Mutating a minibinder against a bacterial HicB family antitoxin

Our starting design is a 65-residue minibinder that lays its third strand along the edge of a bacterial HicB family antitoxin, from a type II toxin-antitoxin system, with its first helix resting alongside.

The target sequence: MRYAYPALLTPEEEGGFSVSFPDVPEALTQGDDETEALDMARDALVAALSFYVDRGDALPAPSAVDGGRLVPVPALAAAKLALHAAKVEQGISNSELGRRLGKDEKEVRRLLDPTHGSRFEVLEAALAALGRQVVLEVDAAA

The starting design: GIGLEDLPPHLRQIIRPLIPPDVRYEVTPRYVRDDGDIILILIFDFFDENGNLLSQFVYMRRLKQ

Backbone model:
Amino acid sequence: MRYAYPALLTPEEEGGFSVSFPDVPEALTQGDDETEALDMARDALVAALSFYVDRGDALPAPSAVDGGRLVPVPALAAAKLALHAAKVEQGISNSELGRRLGKDEKEVRRLLDPTHGSRFEVLEAALAALGRQVVLEVDAAA
Amino acid sequence: GIGLEDLPPHLRQIIRPLIPPDVRYEVTPRYVRDDGDIILILIFDFFDENGNLLSQFVYMRRLKQ
Repeated sequence: MRYAYPALLTPEEEGGFSVSFPDVPEALTQGDDETEALDMARDALVAALSFYVDRGDALPAPSAVDGGRLVPVPALAAAKLALHAAKVEQGISNSELGRRLGKDEKEVRRLLDPTHGSRFEVLEAALAALGRQVVLEVDAAA
Repeated sequence: GIGLEDLPPHLRQIIRPLIPPDVRYEVTPRYVRDDGDIILILIFDFFDENGNLLSQFVYMRRLKQ
């Protein structure tokens, strides 16, 4: 699974750009130029995806969008989203995940929260407990 | 106060079809300092008549000092 979403940049009358994500309409940004707008869009994307995690909902699937700019989720946040996706797919509660990891529910909520920091090796162990392993691929920046 | 009318028209048009008409909403602003600037974060929370959260949107913009 690759955690990257197409973004659409729309020029504004007064200059700058608005950014939207067709697959994650909850994430909205505005910036003075493309670079700033896309930098802010990355943060808004992670915040909007956290709404799905908070609800226990399945994440929106990235689509192929012609003319869109691909915005990757930061790697640590992406690992947390992958953990959430595995949990939802398997029908596992936060309590049950906590039991498997020896963590209380508050610690599990922090581990799942893509806007919060966590150690990557803790995320790897959690993913392994759900039968998942991380394979990293690094692409050239667009 | 800050509300939907303060967003660029294009962004308002993205939100509009995703919420029921006449739905009650609240906006929570946050201001975060970053490298001499302020990042404005607006969380829009939309509620049904019973006060249950229906949907959320986040808008982010850098305010240059």

Binder V58 and M60 pair their backbones with the target's E26, L28 and Q30, and their side chains reach the target helix bearing M40, A44 and F51. Binder L11, I14, I15, F57 and Y59 gather around target L28, while binder K64 forms salt bridges with target D32 and E36.

Every structure and effect here is computed, by comparing predicted interfaces, and nothing is measured. Each step mutates the best design so far, which I call the parent sequence. Residues belong to the binder unless I assign them to the target.

Step 1. P8H with M60S is expected to weaken the complex. In the loop before the first helix, H8 gains a hydrogen bond to target E14 but lets go of target Q30. On the third strand, S60 keeps the backbone pairing and hydrogen-bonds to target T29, but gives up methionine's contacts with target M40, D43 and A44. The new polar bonds may not repay that lost packing.

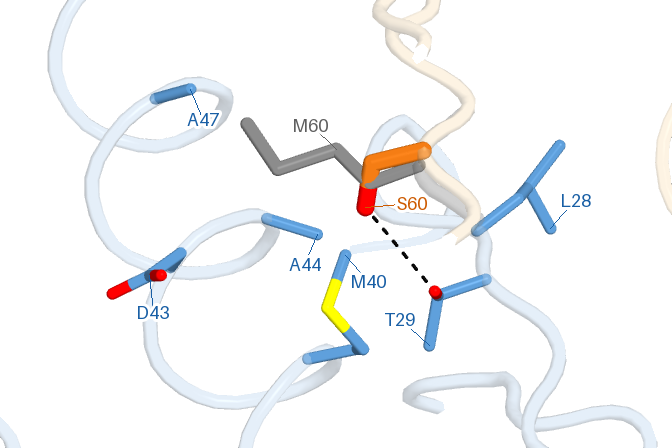
M60S beside target T29, M40, D43 and A44, with the old side chain gray, the new one orange and target residues blue. Here and below, any dashes link polar atoms that lie close in one sampled model; the description keeps to bonds found in a majority of the models.

Step 2. My guess, from the prediction, is that I39A, Y59R and R61E together weaken binding greatly. The model cannot place this variant reliably, so we have only the old contacts to consider. I39, on the second strand, touches target M40, Y59 covers target L28 and hydrogen-bonds to target Q30, and R61 lies against that same glutamine. Reversing a charge near the target's acidic residues could contribute.

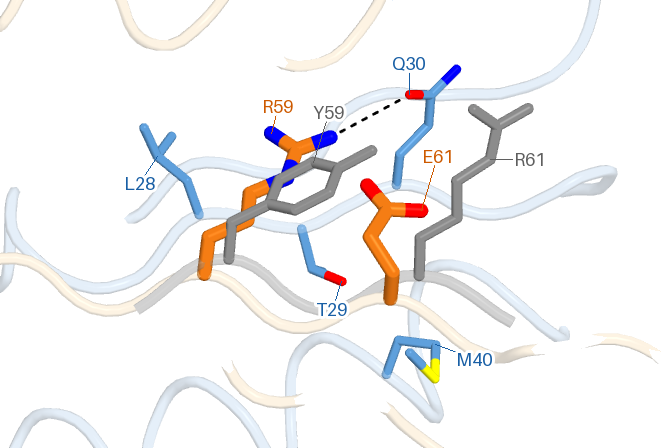
Y59R and R61E with target L28, T29, Q30 and M40.

Step 3. If we make L11Y and Y59F, predicted binding is poorer. Y11 keeps leucine's contacts with target S18 and L28 and adds hydrogen bonds to the backbone of target V19 and T29. F59 stays in place but lacks the hydroxyl that bonds to target Q30. Nearby, P8, H10 and F57 each lose contact with a partner, which hints that the larger ring at 11 displaces its neighbors.

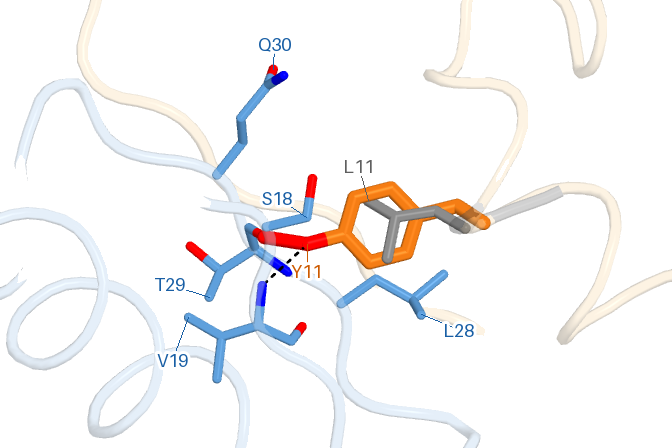
L11Y among target S18, V19, L28, T29 and Q30.

Step 4. Per the model, F57L with M60Q moves binding sharply downward, and no trustworthy arrangement of the complex emerges. In the parent sequence, F57 spreads over target P25, E26 and L28, and M60 lies against the target helix. Shrinking the first and making the second polar plausibly erodes the hydrophobic contact on both faces of the strand.

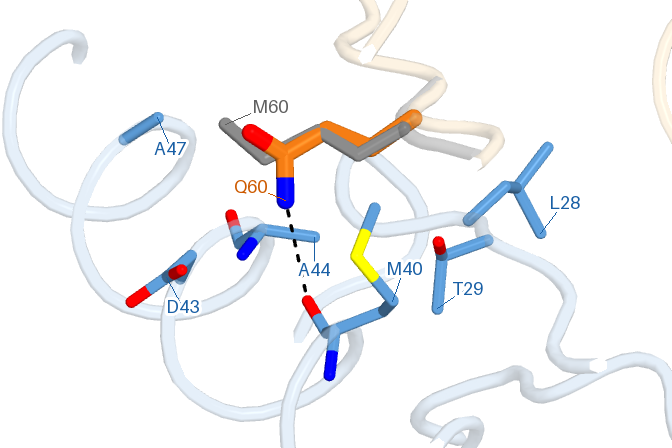
M60Q with target L28, T29, M40, D43 and A44.

Step 5. With R16A and M60L, the complex is predicted to form more readily. Position 16, in the first helix, has no lasting target contact as either residue. L60 keeps the contacts with target M40, D43 and A44, while its backbone now bonds to target L28 and T29 instead of L28 and Q30. R62 shifts from target E36 to M40. Leucine, hydrophobic and less flexible than methionine, may fit this spot better, though an indirect effect of A16 remains possible. Both mutations enter the parent sequence.

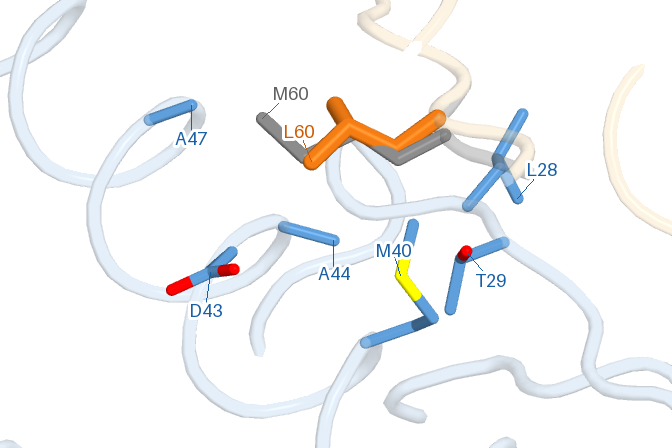
M60L with target L28, T29, M40, D43 and A44.

Step 6. For P9V, H10Y and K64R, the model expects binding to fall steeply. V9 loses proline's faint contact with target E12. H10, which in the current parent touches target T10 and hydrogen-bonds to target E12, becomes a tyrosine that bonds to target Q30 instead. L11 and L18 come away from the target, suggesting that the first helix has shifted. R64 preserves the salt bridges of K64, so I suspect the helix mutations.

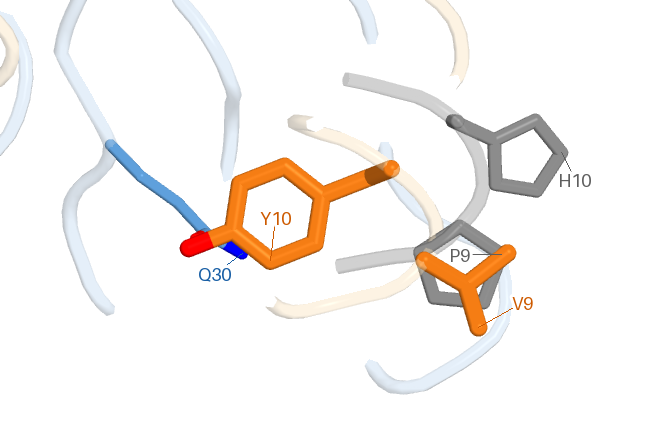
H10Y and P9V near target Q30, with the old binder laid onto the new pose.

Step 7. Note that H10R, S55R and Q56R are expected to leave binding about unchanged. R10 still touches target T10 but loses the hydrogen bond to target E12. On the third strand, R55 forms a salt bridge with target E26 where serine had no regular partner, and R56 lies against target F51 as glutamine did. A gain and a loss may cancel here. The parent sequence stays as it is.

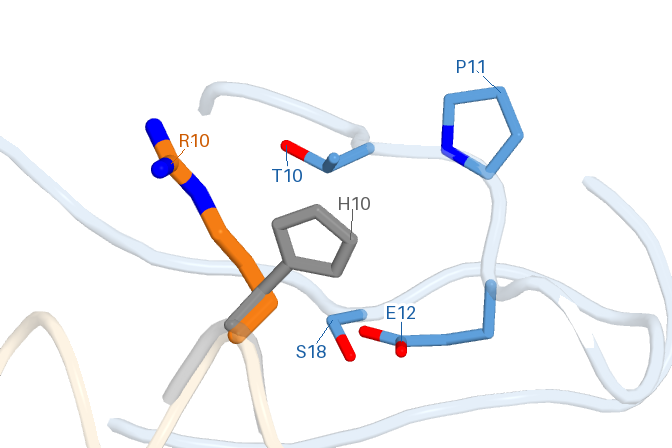
H10R near target T10, P11, E12 and S18.

Step 8. Going by the model, my guess is that L11W with Q56N weakens binding substantially. Leucine sits against target S18 and L28, whereas tryptophan only grazes L28, and N56 keeps the contact with target F51. I39 and F57 also slip off target M40 and P25, respectively. As with tyrosine earlier, a large ring at position 11 seems hard to accommodate.

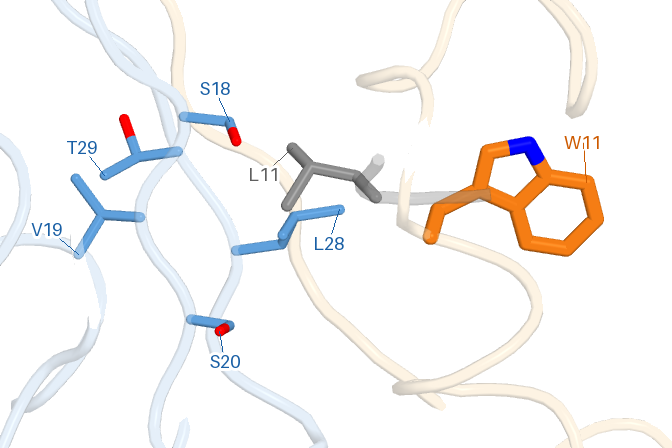
L11W beside target S18, V19, S20, L28 and T29.

Step 9. If P9K, L11N and S55R are made, predicted binding is better. K9, like proline, only brushes target E12. N11 stays against target L28 and hydrogen-bonds to the backbone of target V19, while R55 again pairs with target E26. P8, I14 and I43 pick up contacts with target S18, L28 and F51, respectively. Y11 also bonded to target V19, so the advantage may lie in doing so with a compact side chain. No mutation is isolated here, and all three join the parent sequence.

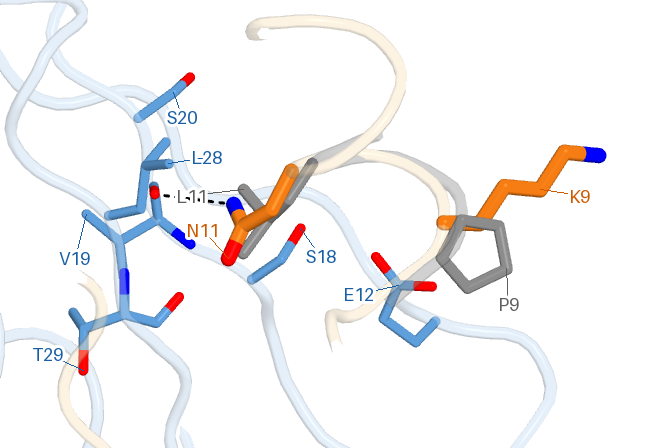
L11N and P9K with target E12, S18, V19, S20 and L28.

Step 10. Per the model, K9N with I39V moves binding neither clearly up nor down. N9 remains at the fringe, just within reach of target E12, and the shorter V39 retains only a light touch on target M40. Both positions appear to tolerate these substitutions, and we keep the parent sequence.

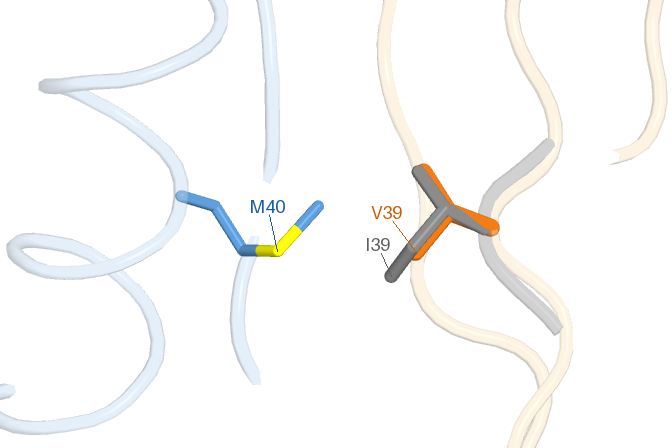
I39V next to target M40.

Step 11. With N11Q and F57K, the complex should form far less readily, according to the prediction. Glutamine is only a methylene longer than asparagine, yet it loses both the bond to target V19 and the contact with target L28. K57 keeps target E26 but abandons target P25 and L28, a nonpolar surface that presumably suits a ring better than a charge. P8 and H10 lose contacts too.

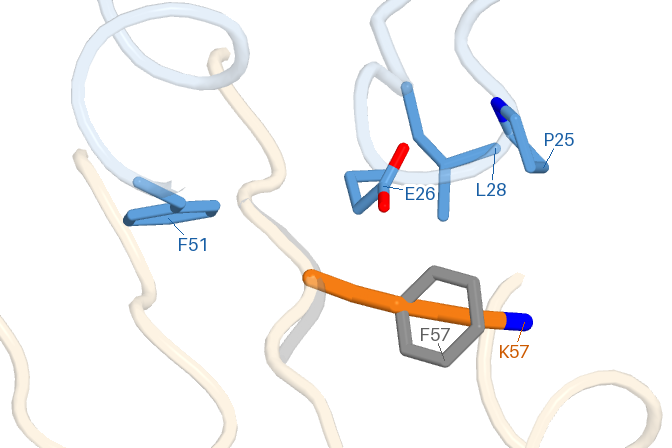
F57K with target P25, E26, L28 and F51.

Step 12. For L18W and R61Y, the model expects binding to fall. W18, in the first helix, still meets target P25, and Y61 still meets target Q30. The losses lie elsewhere: P8 leaves target S18 and Q30, and N11 loses its bond to target V19. The added bulk may nudge the helix out of position.

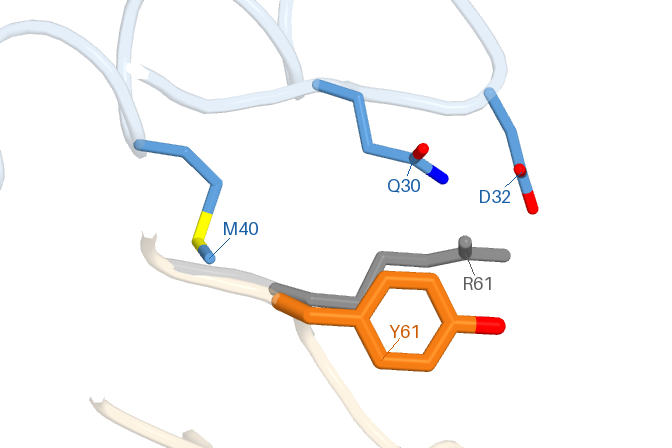
R61Y with target Q30, D32 and M40.

Step 13. R55Y with L60K is expected to weaken the complex considerably. Y55 forfeits the salt bridge to target E26 and finds no replacement. K60 keeps backbone pairing but loses target M40, and forms no salt bridge even with target D43 beside it. N11 also loses its bond to target V19. Together with serine and glutamine, lysine suggests that this site prefers a nonpolar side chain.

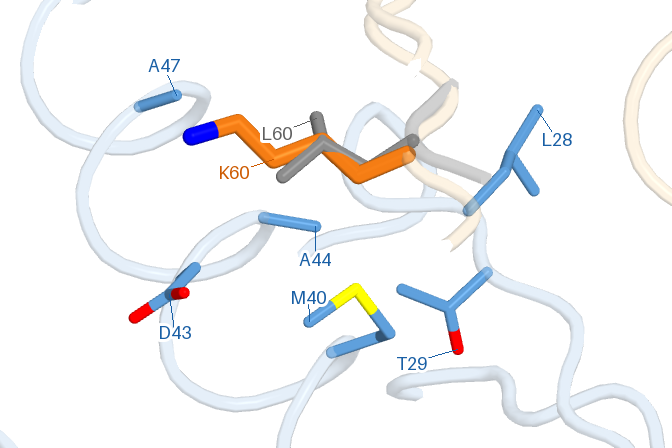
L60K with target L28, T29, M40, D43 and A44.

Step 14. My guess from the modelling is that R61I with R62P weakens binding severely. I61 only skims target Q30 and M40, while P62 touches target E36 and M40. Two positive charges vanish beside an acidic patch, and binder D34 now sits close to target D43, where the like charges should repel. Proline may also distort the end of the strand.

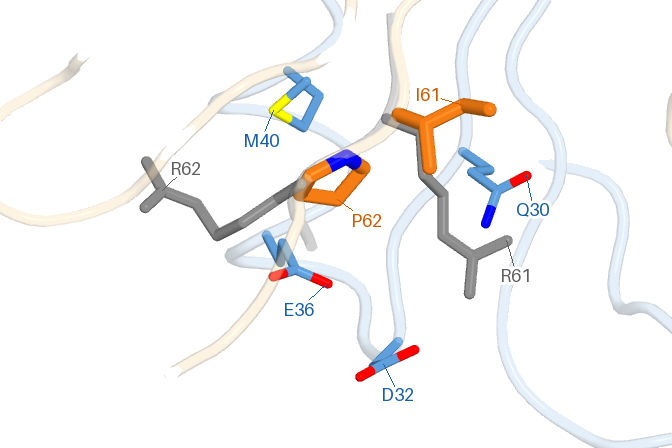
R62P and R61I with target Q30, D32, E36 and M40.

Step 15. If we make P8K, R61S and R62F, predicted binding is much poorer, and the binder's placement becomes uncertain. In the parent sequence, P8 nestles against target E12, S18 and Q30, R61 against target Q30, and R62 against target M40. Removing both arginines again accompanies a large drop, although losing the proline could matter as much.

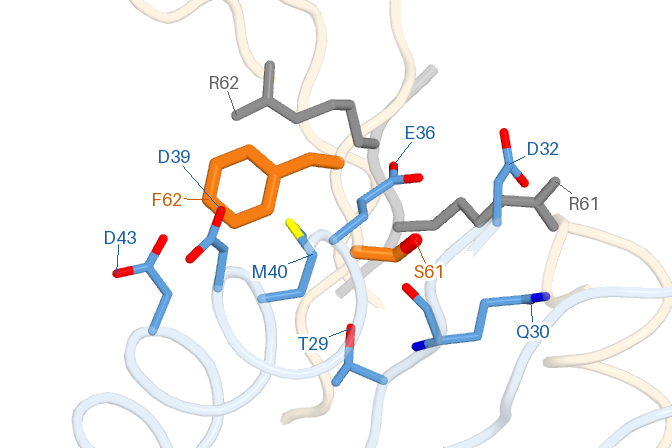
R62F and R61S near target Q30, D32, E36 and M40, with the variant laid onto the earlier design's pose.

Step 16. Per the model, I43K with Y59M moves binding downward. K43, on the second strand, still touches target F51, but puts a charge near that nonpolar ring. M59 keeps the contacts with target L28, T29 and Q30 but loses the hydrogen bond to Q30, as phenylalanine did, and P8 leaves target S18. The repeated pattern suggests that the tyrosine hydroxyl is useful.

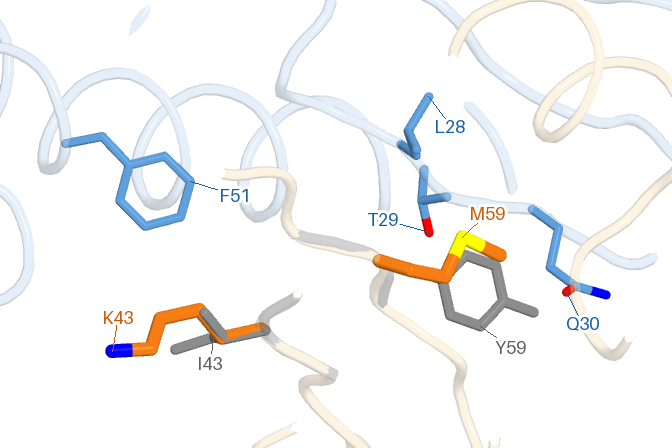
Y59M and I43K with target L28, T29, Q30 and F51.

The best design is therefore the one from step 9, carrying P9K, L11N, R16A, S55R and M60L. Its interface is predicted with confidence, and its computed binding improves on the start.

The final sequence: GIGLEDLPKHNRQIIAPLIPPDVRYEVTPRYVRDDGDIILILIFDFFDENGNLLRQFVYLRRLKQ

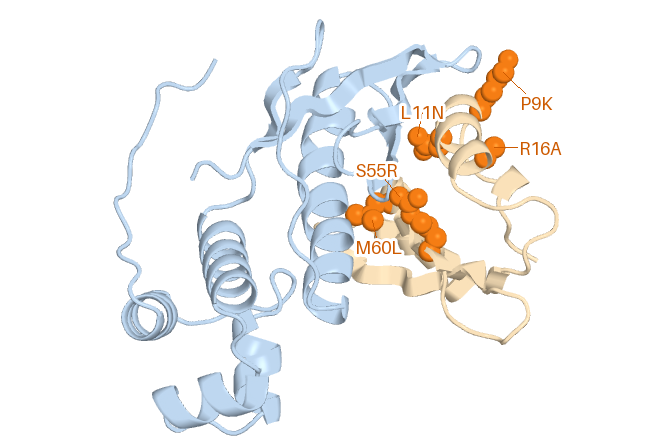
The whole final complex, with the target pale blue, the binder pale orange and side chains that differ from the start as orange spheres.

So what does this target want? Since the mutations always come in groups, each preference is an inference. The predictions favor a strand that pairs with the target backbone through V58 and L60, with nonpolar side chains facing the target helix and leucine at 60. On the strand's other face, they favor F57 over target P25 and L28, and Y59 with its hydrogen bond to target Q30. The first helix does best with P8 before it, H10 near target T10 and E12, and a compact asparagine at 11 reaching the backbone of target V19.

Around that core, the predictions favor positive charge: R55 beside target E26, and R61, R62 and K64 toward the acidic region around target D32 and E36. Positions 9 and 39 allow some latitude. The things to avoid are large rings or glutamine at 11, polar or charged residues at 60, loss of the ring at 57 or the hydroxyl at 59, and removal of the arginines at the end of the strand.